Q: How does a binder hold a surface that mixes greasy side chains, charged groups and strands with backbone hydrogen bonds to satisfy? The target is the eukaryotic probable small nuclear ribonucleoprotein E.

Target sequence: MSFKGNPKVQKVMVQPINLIFRYLQNRSRVQVWLYENISLRIEGHIVGFDEYMNLVLDDAEEVYVKTRQRRNLGRIMLKGDNITLIQNVSPTKD

Starting minibinder, 67 residues: EEFIFISKKILYRFLEIIRREYKKKEEVRGLGFEEIKKLLKKDKVFGQFSEEQLDVATDMFKEIIRQ

Co-folded model of the target and the binder:
């Protein structure tokens, strides 16, 4: 059995601006977990950010965790203080 | 599949969990991976994480408290 803890999973870092910049450059689609509302997440692609991790998302959707229902939001800004986790959910192709 | 913790609120939430469970700095520095992971699993926010996400968070927090 190979433990390996291989670094396919990037280390989690407080305010890793370089990773966010890479997501912006690659037009990655991300799912953002909200600190104050665990019942829904916001998904979209990053088109802007600042040093406080405020994000501008385009083609954004609300994703309700229990029902898996989605609601389109268009272009929004998320305050960095309300972000728990950002996860890359880009499809492998497109 | 990459992910990051962004908010200082997440760091402070972890530190508050630790402060409530342990009074002495030496007790905190001696905490191992499994002990920290158990504390995170009980939390409302960290309890939502997958096992992989919990493992990454546990490693990060373990490193933080050893400084």
């Amino acid at each position: 059995m190979s433990f390996k803890g291989n670094p396919k999973v990037q280390k989690v870092m407080v305010q890793p601006i370089n990773l966010i910049f890479r997501y912006l450059q690659n037009r990655s689609r991300v799912q953002v977990w909200l600190y104050e509302n665990i019942s829904l997440r916001i998904e979209g692609h990053i088109v802007g950010f600042d040093e406080y991790m405020n994000l501008v998302l385009d083609d954004a959707e609300e994703v309700y965790v229990k029902t898996r229902q989605r609601r389109n939001l268009g272009r929004i800004m998320l305050k960095g203080d309300n972000i728990t986790l950002i996860q890359n959910v880009s499809p492998t192709k497109d | 599949e990459e992910f990051i913790f962004i908010s200082k609120k997440i760091l402070y939430r972890f530190l508050e969990i630790i402060r409530r469970e342990y009074k002495k700095k030496e007790e905190v520095r001696g905490l191992g991976f499994e002990e920290i992971k158990k504390l995170l699993k009980k939390d409302k926010v960290f309890g939502q994480f997958s096992e992989e996400q919990l493992d990454v968070a546990t490693d990060m927090f373990k490193e933080i408290i050893r400084q």

A: It needs a suitable partner for each kind of group, since burying a polar atom unpaired is costly. All structures and binding effects here are computed, and none is measured.

Q: Binder Arg13, in helix 1, hydrogen-bonds to target Tyr35. Would I regret ordering R13K?

A: No, predicted binding improves, and this becomes the running best. Lys13 rests against target Tyr35 and the binder shifts. Binder Val45 now meets that ring, while binder Lys9 leaves it and bonds to target Asp81 and the Tyr52 backbone. The gain may come from this resettling.

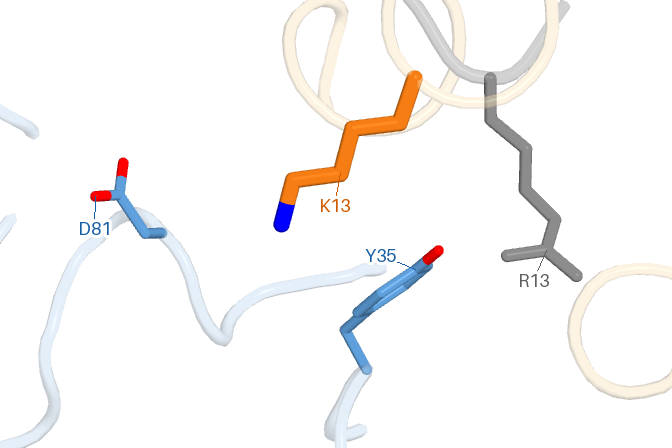
R13K beside target Tyr35 and Asp81, with the old side chain gray, the new one orange and target residues blue. Throughout, dashed lines are the polar contacts of just the one model drawn; the text counts only contacts that most of the models share.

Q: Ile4, on the binder's strand, touches target Gln87. Should I expect I4K to boost binding?

A: No, expect a decline. Lys4 only grazes target Val12 and Met13. Branched, nonpolar isoleucine probably suits this strand better than a flexible, charged chain.

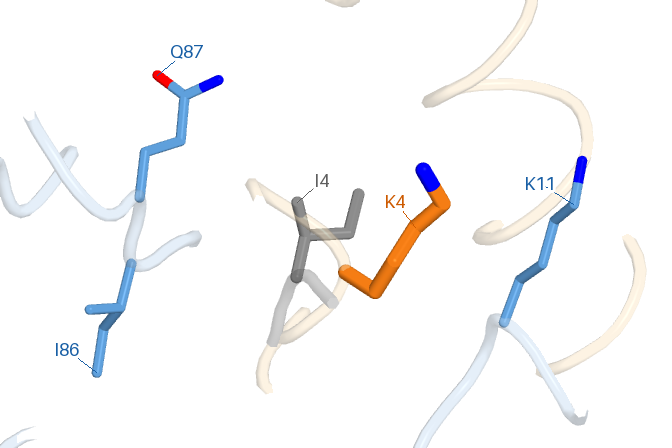
I4K with target Lys11, Ile86 and Gln87.

Q: Lys44, in a binder loop, brushes target Ile38. Which way does K44F shift affinity?

A: Sharply downward, in the prediction. No reliable binding arrangement emerges, so contacts cannot explain the loss, though the loop may need a flexible, polar residue here.

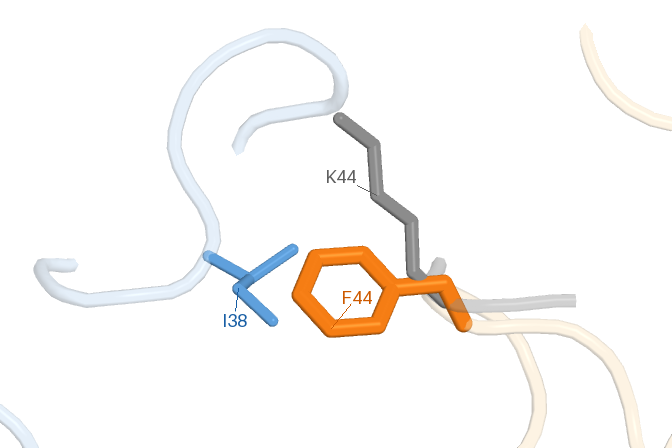
K44F with target Ile38.

Q: Binder Lys9 bonds to target Asp81 and the Tyr52 backbone, and binder Gln53, in helix 4, skims target Trp33, Leu85 and Gln87. Would a variant with K9R and Q53R bind better or worse than the running best?

A: Better, as modelled, and both replacements carry forward. In a shifted pose, Arg9 lies against target Asp81 and forms a salt bridge with Glu36, while Arg53 leans on target Leu85. Binder Val45 gains target Thr84, and binder Gln48 loses target Ile38. Arginine's reach may help at either position.

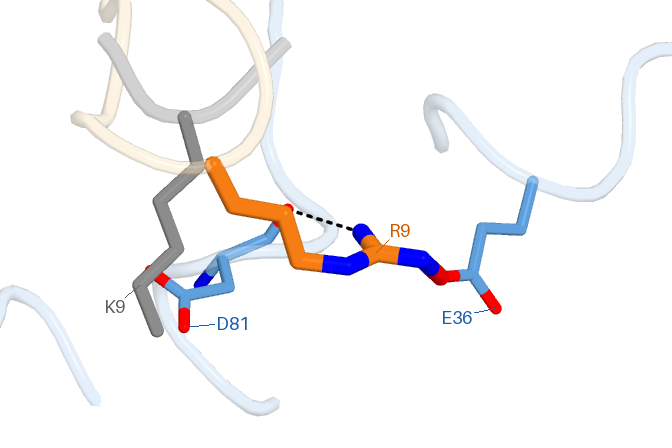
K9R with target Glu36 and Asp81, the old binder overlaid on the new pose.

Q: Binder Lys41 in helix 3 and Val56 in helix 4 make no lasting target contact. Is the variant with K41R and V56I predicted to be the better binder?

A: No, it is predicted to be worse. Arg41 stays unengaged and Ile56 reaches target Val9. The binder moves, bringing its Phe5 onto target Ile83 and its Lys13 into a hydrogen bond with target Tyr35. These added contacts do not explain the decline.

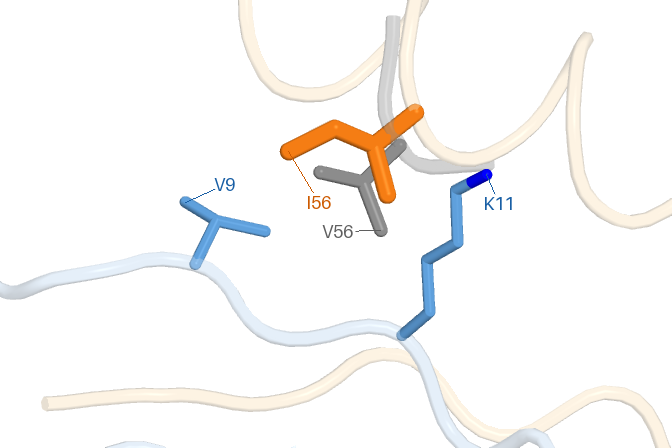
V56I with target Val9 and Lys11.

Q: Binder Arg53 rests on target Leu85, while the binder's terminal Gln67 has no steady partner. Would I regret ordering R53V with Q67A?

A: Probably; predicted binding gets much worse. Val53 hardly reaches target Leu85, and Ala67 stays free. Binder Phe3, Ile17 and Gln48 do pick up target Lys11, Tyr35 and Arg41, respectively. Shortening residue 53 is a plausible cause, but its effect is not isolated.

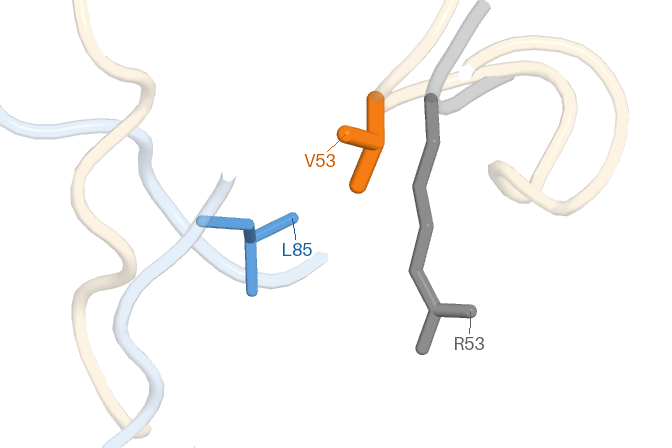
R53V with target Leu85, the old binder overlaid on the new pose.

Q: Binder Glu1 forms a salt bridge with target Arg22, touches Tyr23 and pairs backbones with Asn88. Should I expect E1S to boost binding?

A: No, expect little change, so Glu1 stays. Ser1 lets go of the target, while binder Phe3, Ile4 and Ile10 gain target Gln15, Gln87 and Ile83, respectively. Those contacts may compensate, or the terminus may contribute little.

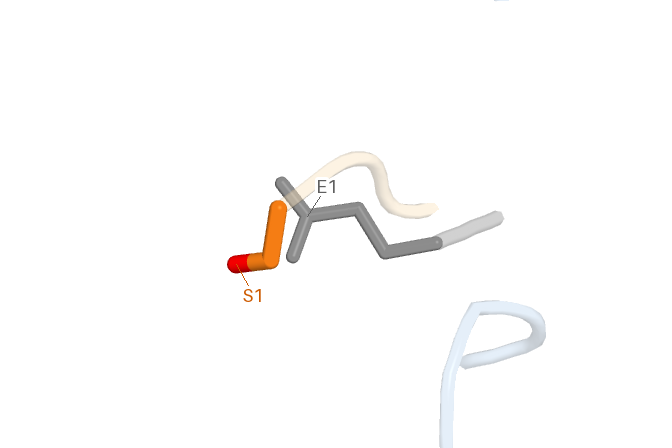
E1S, the old binder overlaid on the new pose, with no target residue near enough to draw.

Q: Phe3, on the binder's strand, contacts target Pro16, Leu19, Ile20, Met53 and Ile86, also pairing backbones with Ile86. Binder Ile10, in helix 1, touches target Tyr35. Which way do F3E and I10A move affinity?

A: Upward; predicted affinity rises, and both are kept. Glu3 forms a salt bridge with target Arg22, and Ala10 fits against target Tyr35 and Thr84. Charge pairing may help, or the small alanine may let the helix sit closer; this variant cannot separate the two.

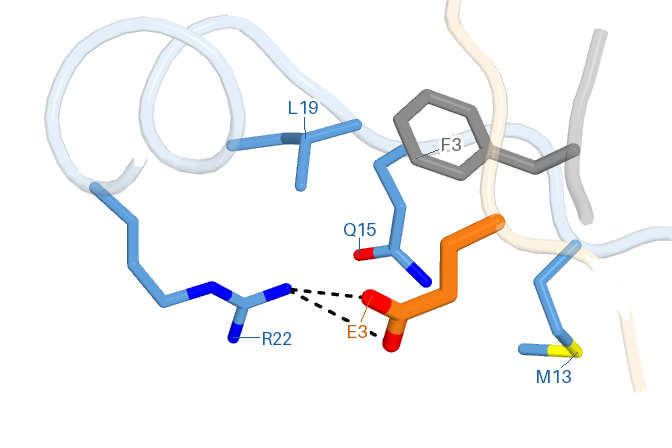
F3E with target Met13, Gln15, Leu19 and Arg22, the old binder overlaid on the new pose.

Q: Binder Glu3 now pairs with target Arg22, and binder Glu63, in helix 4, has no stable contact. Would E3T with E63S bind better or worse than the running best?

A: Worse, by prediction. Thr3 touches target Leu19 but has no salt bridge, and Ser63 remains unengaged. The lost charge pair is the likelier cause, though either replacement could contribute.

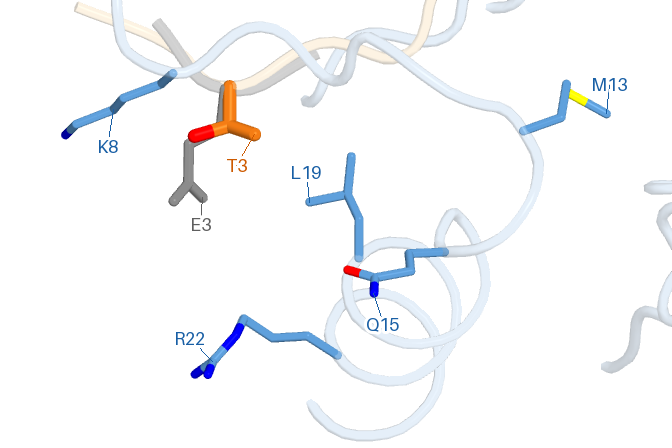
E3T with target residues including Leu19 and Arg22.

Q: Binder Lys44 lies against target Ile38. Is the K44R variant predicted to be the better binder?

A: Yes, predicted better, and it becomes the running best. Arg44 keeps target Ile38 and adds a hydrogen bond to the Tyr35 backbone. Binder Gln48 and Glu52 gain target Ile38 and Lys11, respectively, while binder Phe46 loses its packing with target Thr84. Arginine probably offers a hydrogen bond donor with more reach than lysine, something phenylalanine cannot supply.

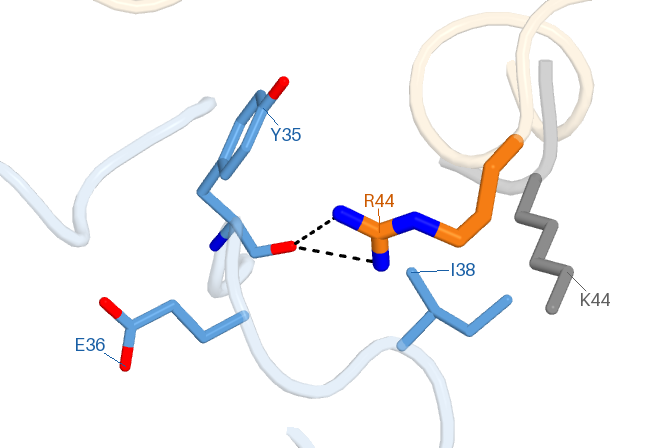
K44R with target Tyr35, Glu36 and Ile38.

Q: Binder Glu21, in helix 1, has no steady target partner, and binder Val56 touches target Val12 and Val14. Would I regret ordering E21R with V56I?

A: Not really; predicted binding is about the same, and neither is kept. Arg21 stays free, Ile56 retains only target Val12, and binder Glu52 loses target Lys11. Neither variant carrying Ile56 suggests a benefit from the extra bulk.

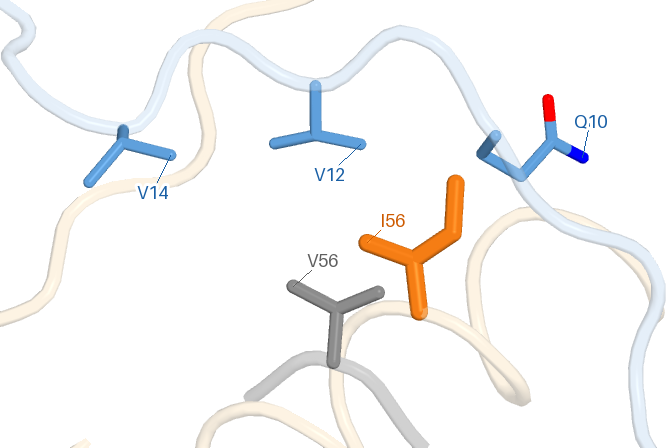
V56I with target Gln10, Val12 and Val14.

Q: Gln48, in a binder loop, contacts target Trp33 and Ile38. Should I expect Q48Y to boost binding?

A: No, expect a steep decline. Tyr48 keeps only target Trp33. Binder Phe46 regains target Thr84, and binder Glu52 loses target Lys11. The rigid ring may fit poorly where slender glutamine spans both neighbors.

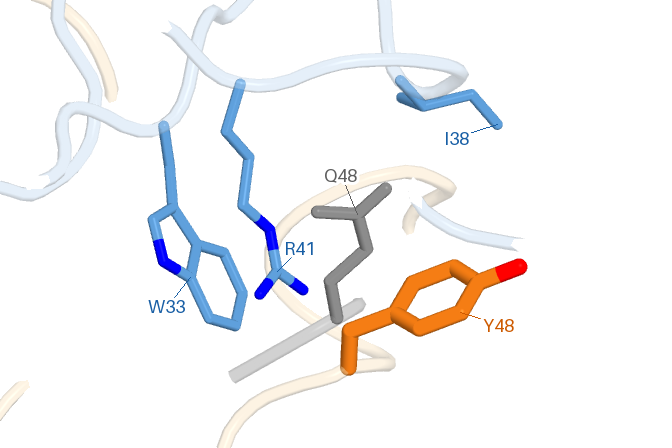
Q48Y with target Trp33, Ile38 and Arg41.

Q: Binder Glu3 pairs with target Arg22, and binder loop residue Phe49 nestles against target Trp33, Thr84 and Leu85. Which way do E3R and F49Y shift affinity?

A: Far downward, as computed, with no dependable pose. Arg3 could repel target Arg22, and Tyr49 could push a hydroxyl into a largely nonpolar patch. Either or both may be responsible.

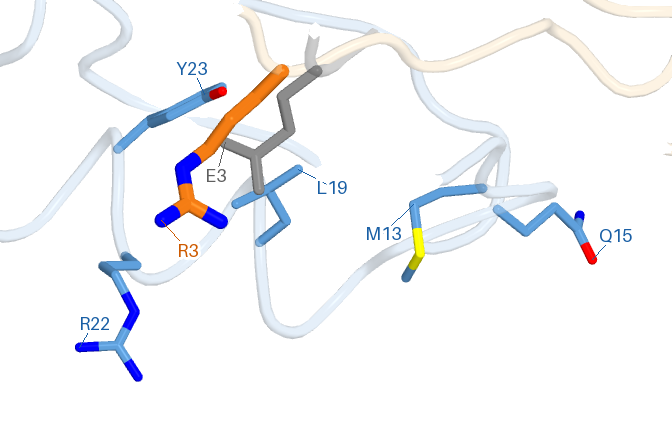
E3R with target residues including Leu19, Arg22 and Tyr23.

Q: Binder Arg9 now touches target Gly80, forms a salt bridge with Asp81 and bonds to the Tyr52 backbone. Binder loop residue Phe46 grazes target Thr84. Would R9S with F46S bind better or worse than the running best?

A: Much worse, the prediction says, and the binder's placement becomes uncertain. Ser9 lacks arginine's charge and reach, while removing Phe46 might loosen the binder's own fold. The blame cannot be assigned to one.

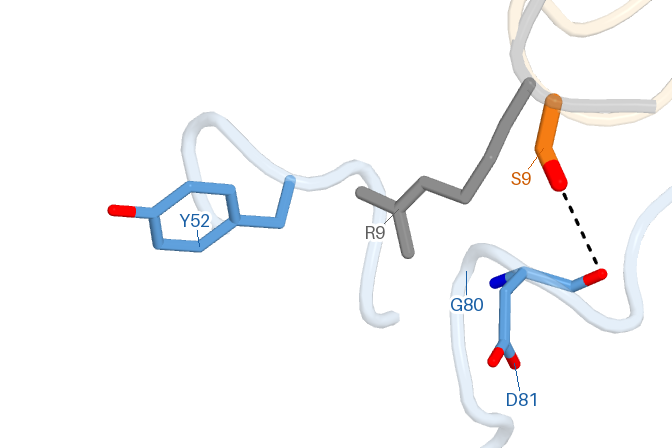
R9S with target Tyr52, Gly80 and Asp81.

Q: Ile6, on the binder's strand, sits against target Val14. Is the I6Y variant predicted to bind better?

A: No, it is predicted to be far worse. The pose shifts and Tyr6 meets target Leu85 instead. Binder Glu1 gains a salt bridge with target Lys8, and binder Glu52 loses target Lys11. The ring is probably too large for isoleucine's place.

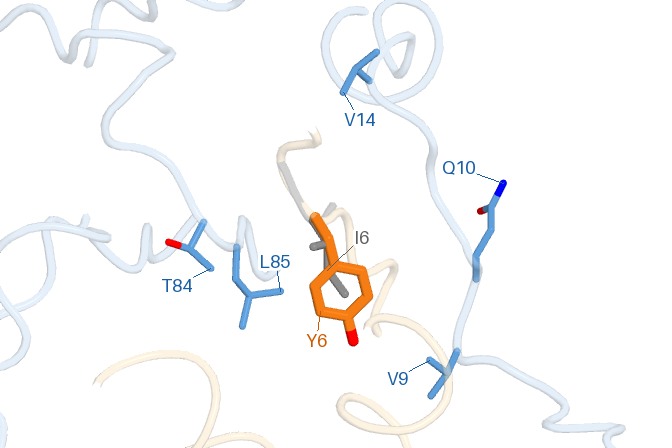
I6Y with target residues including Val14, Thr84 and Leu85.

Q: On the same strand, binder Phe5 contacts target Ile20, Met53 and Ile86, and pairs backbones with Ile86. Would I regret ordering F5Q?

A: Probably; predicted binding falls heavily, and no trustworthy pose remains. Polar glutamine is presumably a poor substitute for an aromatic ring among these greasy side chains.

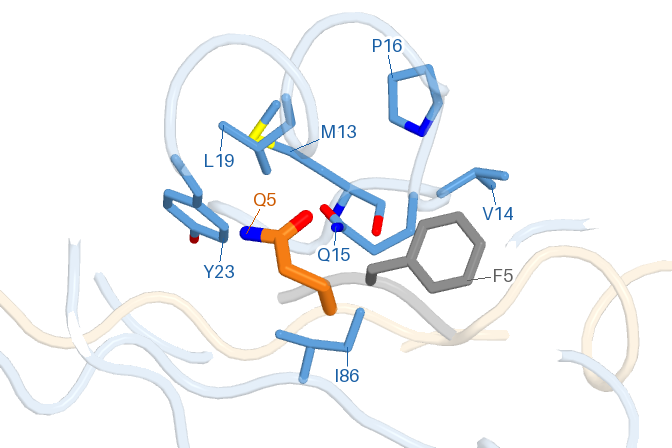
F5Q with target residues including Pro16, Leu19 and Ile86.

Q: Which design comes out best overall?

A: The one carrying F3E, K9R, I10A, R13K, K44R and Q53R. It is predicted to bind far better than the start, with a confidently modelled interface.

Final sequence: EEEIFISKRALYKFLEIIRREYKKKEEVRGLGFEEIKKLLKKDRVFGQFSEERLDVATDMFKEIIRQ

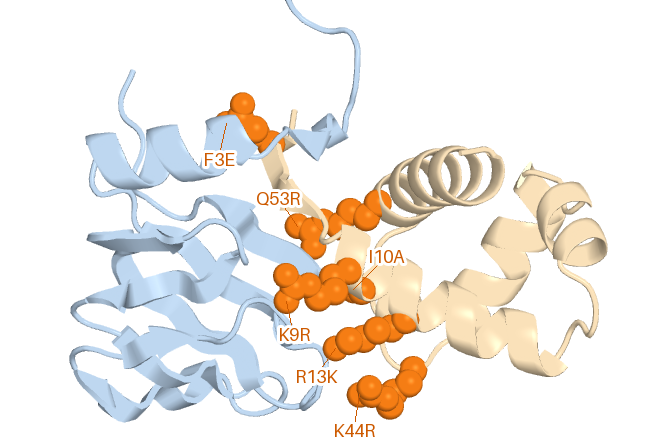
The final complex, target pale blue and binder pale orange, with side chains that differ from the start as orange spheres.

Q: What does this target want from a binder?

A: The predictions favor a binder strand whose backbone pairs with target Lys11, Met13, Gln15 and Ile86. Its core should stay nonpolar: binder Ile4 against target Val12, binder Ile6 against target Val14, and binder Phe5 among target Ile20, Met53 and Ile86. An acidic residue at binder position 3 appears to suit target Arg22.

They also favor long, positive side chains: binder Arg9 and Lys13 at target Asp81, binder Arg44 at the target's Tyr35 backbone, and binder Arg53 at target Leu85 and Gln87. Small binder Ala10 and Val45 cover target Tyr35 and Thr84, while binder Gln48 and Phe49 meet target Trp33. The preferences at binder positions 3, 9, 10, 49 and 53 rest on paired replacements and are less certain.

In the binder, the predictions argue against lysine at 4, a polar residue at 5, and aromatic rings at 6, 44 or 48. Less firmly, they discourage short side chains at 9 or 53 and a positive charge at 3.